A binder for this site on the DUF7674 domain-containing protein from Cytophagales had to cover exposed aliphatic and aromatic side chains on a largely helical surface while accommodating the acidic and basic groups beside them. All structures and outcomes here were computed, with effects on binding estimated from modelled interfaces and never measured.

Target sequence: MNFIIVKPQLSKEELIELIIKEFPPTKEDILDEIYEGLIHLQVGVLADYTNQCIQKSRFDEVSRIFQFFDAVIDKVDSETDNAFYVSFLEHIDMDDGSNKQNEAIKLLPKKYLEAYKGLRNFS

Starting nanobody (VHH): EVQLVESGGGLVQTGGSLRLSCTASGSISSFYFMGWYRQVPGTQYELVAGIISDGSAIYEDSVKGRFTISRDNAKNTLYLQMNSLKPEDTGMYYCAGKRRGPPKLSWGQGTQVTVSS

Predicted structure:
Amino acid sequence: MNFIIVKPQLSKEELIELIIKEFPPTKEDILDEIYEGLIHLQVGVLADYTNQCIQKSRFDEVSRIFQFFDAVIDKVDSETDNAFYVSFLEHIDMDDGSNKQNEAIKLLPKKYLEAYKGLRNFS
Amino acid sequence: EVQLVESGGGLVQTGGSLRLSCTASGSISSFYFMGWYRQVPGTQYELVAGIISDGSAIYEDSVKGRFTISRDNAKNTLYLQMNSLKPEDTGMYYCAGKRRGPPKLSWGQGTQVTVSS
């Protein structure tokens, strides 16, 4: 019996190093030792940061965050992929009709819009 | 602030079982992650088991197959069923939860688990 072993291009540890490098304000929370080994919590910090940027109208940073997500999502393992959908994408508030949230959702690459709407409608 | 209160710890012989409970003063559905951590004095906290809002569970390798985490949103309670206990499972067990937004976990006071030979 032959197994196809799919190894992700980007380990969880490598991903965390990239997030901290690209988004330094997340460093303290992501590296909390209580979060060690908990990719859902670590990715959730990035969602919290994204929401803060939206509320502060820092849309250049929101765009950078979404481009980062798009750049890494196909390179991570299945657990991390799940975390990006249920603890990052689902956690970003872009659907209350406010000007800030309407601007933010325009920055999300179109290919993720169906998934985002599905995650938010499934309350 | 939601308060978490653990119960169910105690002294048990090797091979025995315990069920830990963690009751919240508010709705546990606000936590997208809940977990059990343990600590032997002088060491760092170690995640034992965690559960995500979608029901998926995470286990530390040494407890996988022996421990089961579950949550009952109707009772605002998180459980840890601990079977086939070993002396190395001895420690103070803490319930913790993470909500969106605030960076810190909510923690309980801890409940002692002691496994004798």

Residues are numbered sequentially along each chain, not by an antibody scheme. In the starting model, binder Tyr37, Tyr45, Leu105 and Trp107 gathered around target Ile34, CDR1 covered target Leu38, Leu41 and His91, and Lys98 in CDR3 formed a salt bridge with target Asp48. Each trial was compared with the parent sequence, the best design at that point.

Trial 1 made Phe33→Ile in CDR1, where the phenyl ring lay against target Leu38 and Leu41. The mutation was predicted to destabilize the complex severely. No reliable pose emerged, but a smaller, β-branched side chain may have been unable to cover both leucines.

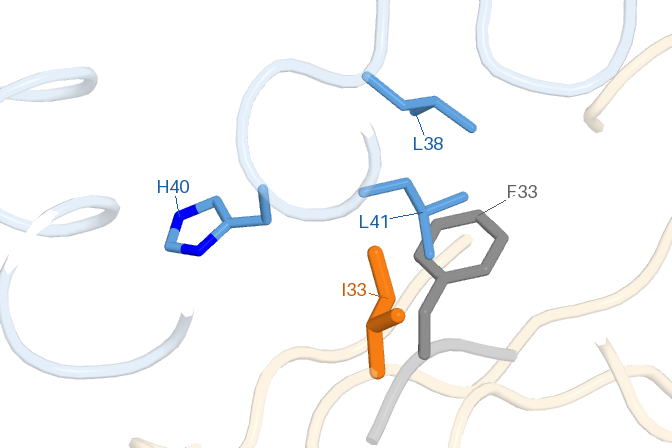
Phe33→Ile near target Leu38, His40 and Leu41, with the old side chain gray, the new one orange and target residues blue. Each close-up shows one of several predicted models, with close polar atoms joined by dashes; the discussion ignores those that don't recur across predictions.

Trial 2 introduced Arg100→Lys in CDR3. The arginine rested on target His91, close to the like charge of target Arg120. This change was predicted to stabilize the complex and entered the parent sequence. Lysine kept both neighbors and added a salt bridge to target Asp93, which probably accounted for the gain.

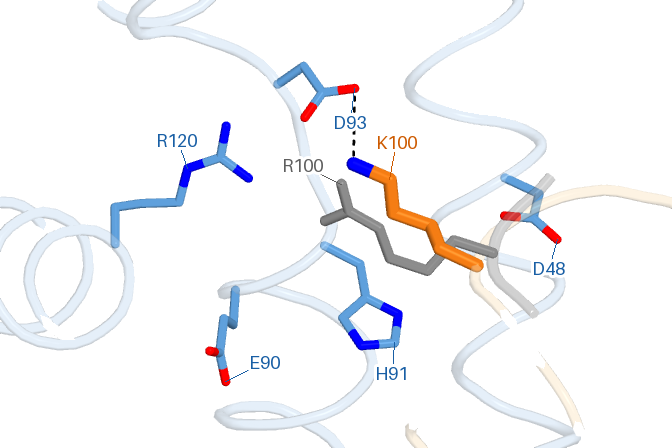
Arg100→Lys near target His91, Asp93 and Arg120.

Trial 3 combined Ile58→Arg + Lys100→Trp. Ile58 in CDR2 only grazed target Glu79, while Lys100 contacted target His91 and Asp93. A large destabilization was predicted, and the binder could not be placed with confidence. Tryptophan could not supply the salt bridge, although the new charge at position 58 may also have contributed.

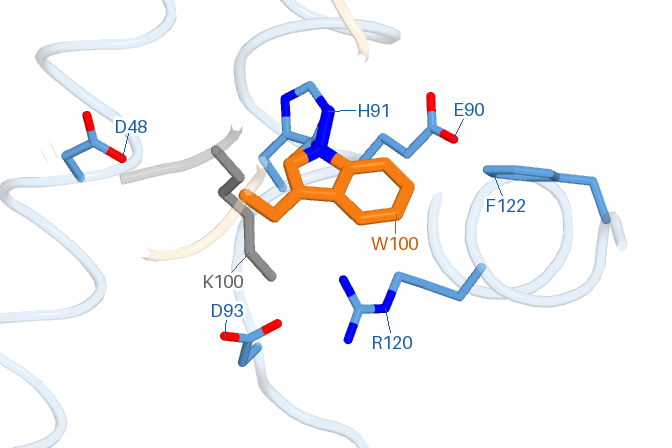
Lys100→Trp among target His91, Asp93, Arg120 and Phe122.

Trial 4 tested Gly101→Asn in CDR3, where the glycine backbone hydrogen-bonded to target Asp48. The complex was predicted to be much less stable. Asn101 lost that bond and merely brushed target Asp93. Elsewhere, binder Lys98 gained a hydrogen bond to target Tyr35, binder Pro103 settled against target Asp48, and binder Leu105 left Tyr35. These shifts suggested that this loop had to rearrange to accept the side chain.

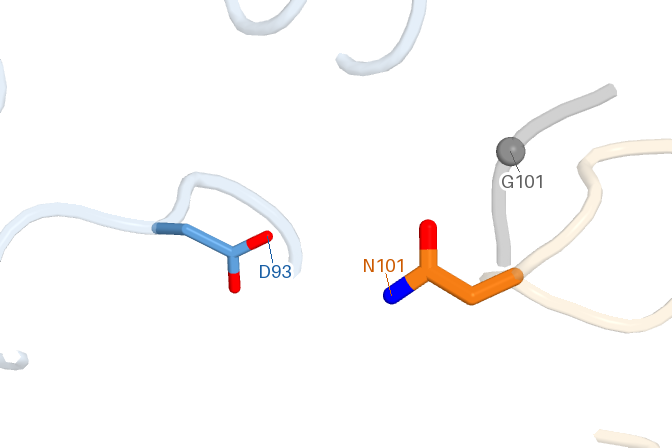
Gly101→Asn beside target Asp93, with the earlier binder overlaid on the new pose.

Trial 5 brought together Tyr32→Ser + Ile58→Thr + Gly101→Asp. Tyr32 in CDR1 lay against target Leu41 and His91, Ile58 skimmed target Glu79, and Gly101 bonded to target Asp48. The set was predicted to destabilize the complex strongly and gave no dependable pose. Removing an aromatic ring and placing a carboxylate near Asp48 were both plausible costs, but their effects could not be separated.

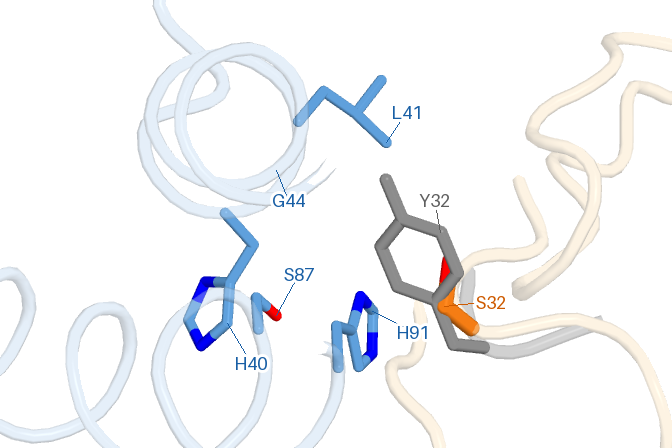
Tyr32→Ser, overlaid on the parent pose, near target Leu41, Ser87 and His91.

Trial 6 paired Tyr32→Trp + Lys104→Arg. The tyrosine touched target Leu41 and His91, and Lys104 in CDR3 formed salt bridges with target Asp29 and Asp32. The pair was predicted to destabilize the complex. Trp32 kept the old contacts and also reached target His40 and Ser87, but Arg104 found no lasting partner and binder Phe33 lost target Leu38. Those losses apparently outweighed the wider aromatic contact.

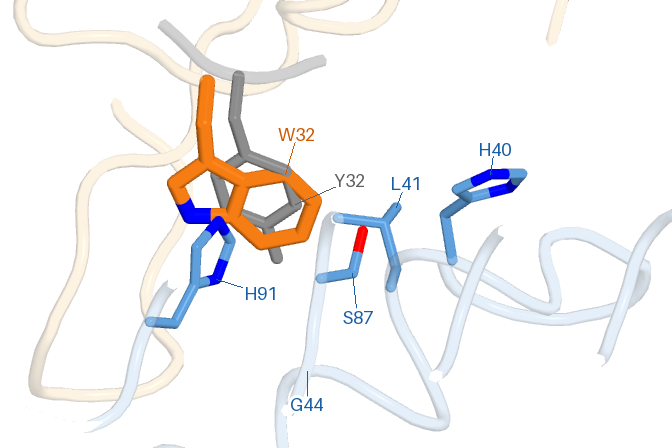
Tyr32→Trp among target His40, Leu41, Ser87 and His91.

In trial 7, Lys100→Glu reversed the charge of the residue that lay on target His91 and paired with target Asp93. The prediction was a sharp loss of stability. No trustworthy pose was available, but repulsion from Asp93 was a reasonable explanation, and nearby target Arg120 did not appear to compensate.

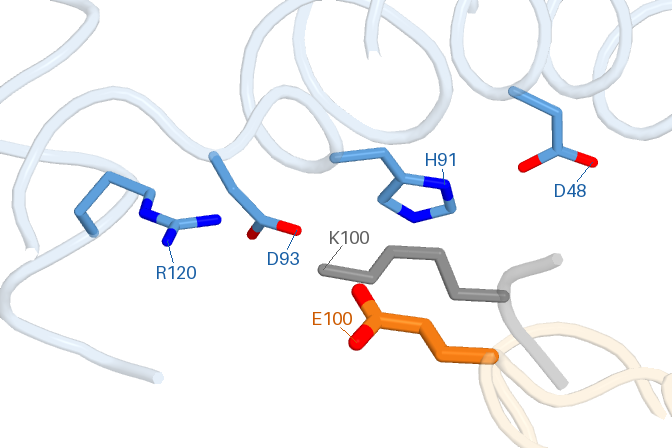
Lys100→Glu, overlaid on the parent pose, near target His91, Asp93 and Arg120.

Trial 8 made Lys104→Arg + Leu105→Ile. The lysine paired with target Asp29 and Asp32, and the leucine covered target Ile34 and Tyr35. Together the mutations were predicted to destabilize the complex greatly, leaving its geometry uncertain. Arg104 may again have lost the salt bridges, or branching near the backbone at position 105 may have spoiled the fit.

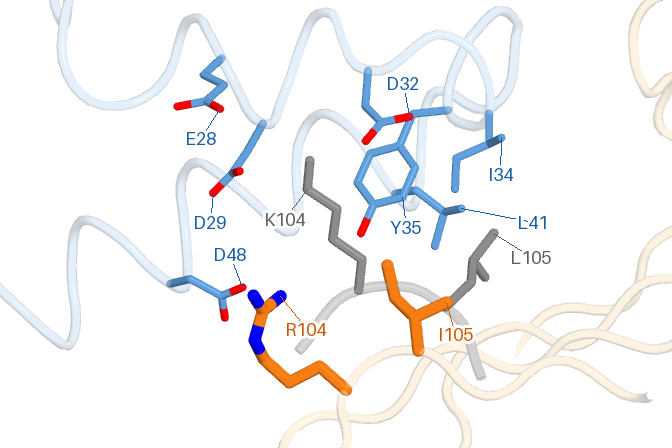
Lys104→Arg + Leu105→Ile, overlaid on the parent pose, near target Asp29, Asp32, Ile34 and Tyr35.

Trial 9 introduced Ile52→Leu + Gly101→Asn + Leu105→His. On the target, His40 was the partner of binder Ile52, Asp48 that of Gly101, and Ile34 and Tyr35 those of Leu105. The computed complex was far less stable and had no well-defined pose. Asn101 had already been costly alone, and a polar imidazole may have been a poor match for Ile34.

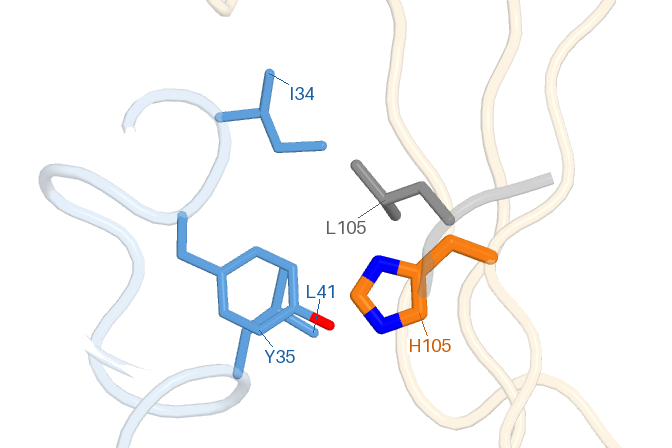
Leu105→His, overlaid on the parent pose, near target Ile34, Tyr35 and Leu41.

Trial 10 tested Ser30→Ile + Arg99→Gln, at CDR1 and CDR3 positions with no persistent target contact. The pair was predicted to stabilize the complex, and both mutations joined Lys100 in the parent sequence. Neither new residue engaged the target steadily, so the contacts did not explain the gain. An indirect effect on loop shape or overall charge was possible.

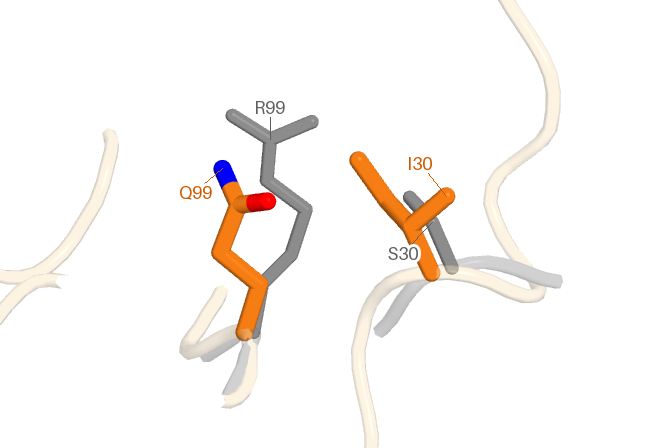
Ser30→Ile + Arg99→Gln, with no target residue close enough to draw.

Trial 11 applied Gly101→Asn to the updated parent sequence, whose glycine backbone still bonded to target Asp48. It was again predicted to destabilize the complex heavily, this time without a credible pose. The changes at positions 30 and 99 had apparently not helped the loop accept asparagine.

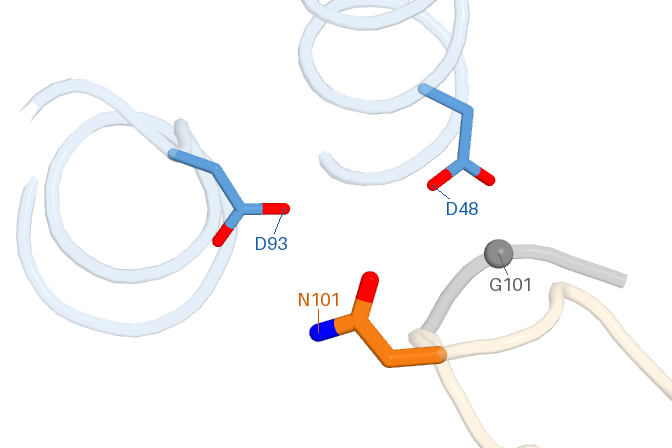
Gly101→Asn, overlaid on the parent pose, near target Asp48 and Asp93.

In trial 12, Phe33→Trp enlarged the ring lying on target Leu38 and Leu41. Predicted stability was essentially unchanged, and the parent sequence was retained. Tryptophan covered the same leucines, while binder Lys104 picked up a salt bridge to target Asp32. Set beside the isoleucine result, this suggested that the position needed an aromatic face and that either ring could provide it.

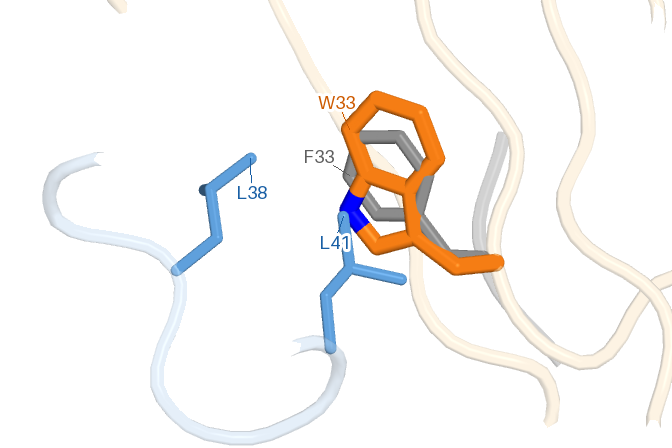
Phe33→Trp beside target Leu38 and Leu41.

Trial 13 combined Phe33→Trp + Gly101→Asn, replacing the ring on target Leu38 and Leu41 and the glycine bonded to target Asp48. A large destabilization was predicted, with no reliable placement of the binder. Given the single mutations, asparagine was the likelier cause.

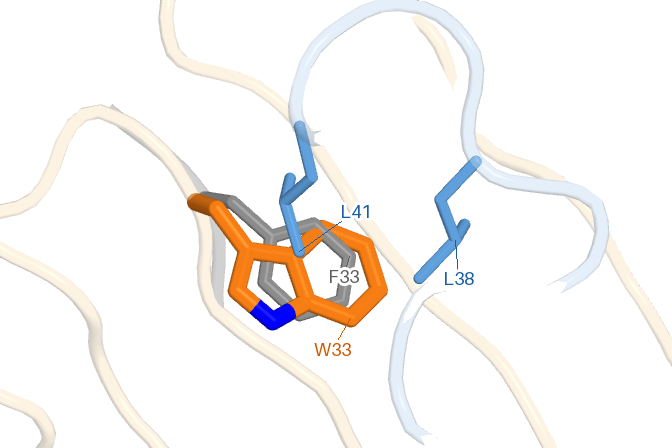
Phe33→Trp, overlaid on the parent pose, beside target Leu38 and Leu41.

Trial 14 made Phe33→Trp + Gly101→Asn + Pro102→Val. Phe33 touched target Leu38 and Leu41, Gly101 bonded to target Asp48, and Pro102 had no steady partner. The combination was predicted to stabilize the complex, and all three mutations entered the parent sequence. Trp33 covered both leucines, and Val102 lightly touched Asp48. Asn101 kept the backbone bond to Asp48 while also packing against and hydrogen-bonding to target Asn51. Only Pro102→Val distinguished this variant from trial 13, so it made the difference in this background. Removing proline's backbone constraint probably let the adjacent asparagine fit, although valine was never tested alone.

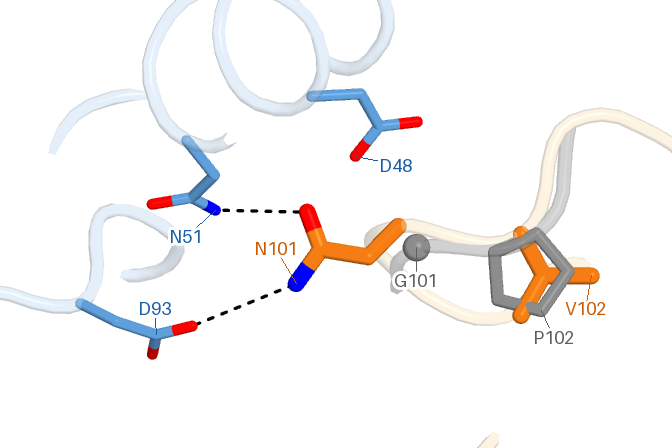
Gly101→Asn + Pro102→Val near target Asp48, Asn51 and Asp93.

Trial 15 introduced Tyr32→Arg + Asp54→Leu + Leu105→Tyr. Tyr32 rested on target Leu41 and His91, Asp54 in CDR2 just reached target Asn82, and Leu105 covered target Ile34 and Tyr35. The mutations were predicted to destabilize the complex severely, and no new contacts could be assigned with confidence. A charge beside Leu41 or extra bulk at position 105 could have disrupted the hydrophobic packing.

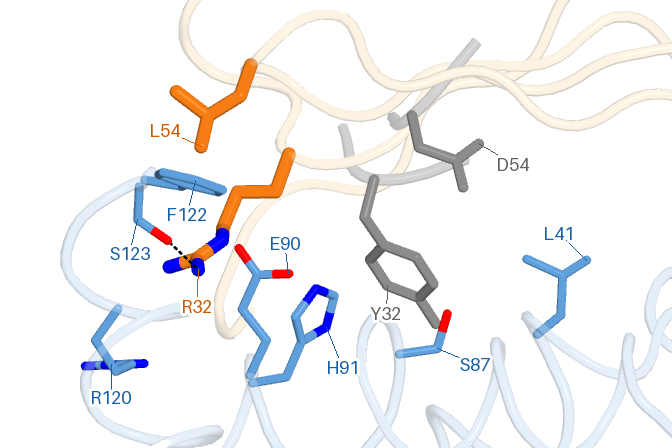
Tyr32→Arg + Asp54→Leu near target Leu41, Ser87, Glu90 and His91.

Trial 16 paired Ser29→Thr + Ile52→Val. Ser29 in CDR1 had no lasting target contact, and Ile52 in CDR2 leaned on target His40. The predicted effect was neutral, so neither mutation was kept. Thr29 remained unengaged, Val52 still reached His40, and binder Tyr45 regained contact with target Ile34. The extra carbon of isoleucine seemed dispensable.

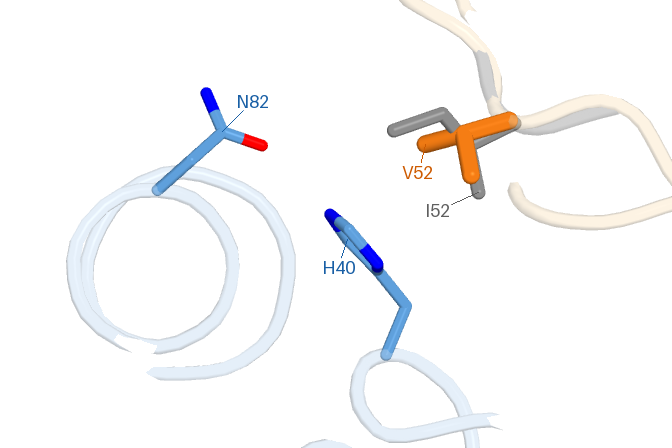
Ile52→Val near target His40 and Asn82.

The best design came from trial 14 and carried Ser30→Ile + Phe33→Trp + Arg99→Gln + Arg100→Lys + Gly101→Asn + Pro102→Val. It was predicted to form a far more stable complex than the starting nanobody, with a confidently modelled interface.

Final sequence: EVQLVESGGGLVQTGGSLRLSCTASGSISIFYWMGWYRQVPGTQYELVAGIISDGSAIYEDSVKGRFTISRDNAKNTLYLQMNSLKPEDTGMYYCAGKQKNVPKLSWGQGTQVTVSS

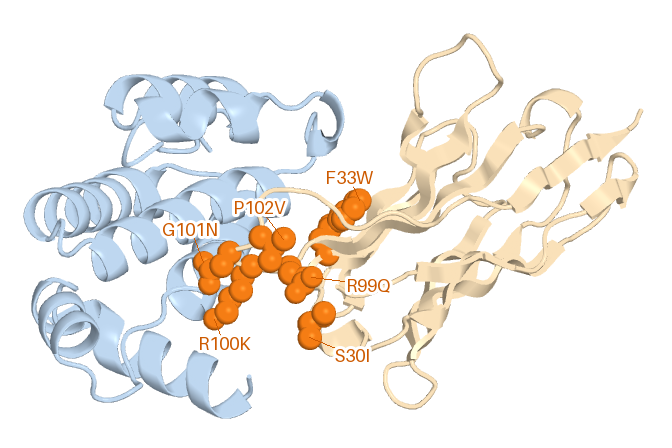
The final complex, with the target pale blue, the binder pale orange and side chains that differ from the start as orange spheres.

Overall, the predictions favored a hydrophobic binder surface with specific polar partners beside it. Aromatic residues at binder positions 32 and 33 covered target Leu38, Leu41 and His91, with tyrosine retained at 32 and either phenylalanine or tryptophan accepted at 33. Binder Tyr37, Leu105 and Trp107 enclosed target Ile34, with Tyr37 also bonding to its backbone. Binder Leu47 and Ile58 met target Leu38, and isoleucine or valine at 52 met target His40. Among the polar contacts, binder Lys98, never varied, paired with target Asp48, and lysine was the preferred residue at 100 opposite target Asp93. The models favored keeping the backbone bond from position 101 to Asp48, using glycine or, in the best design, asparagine followed by valine.

The predictions disfavored isoleucine at 33, an acidic residue at 100, and Asn101 directly before Pro102. Every variant that replaced binder Tyr32, Lys104 or Leu105 was also predicted to be less stable in complex, but those mutations always came with others, making the case against each one less certain.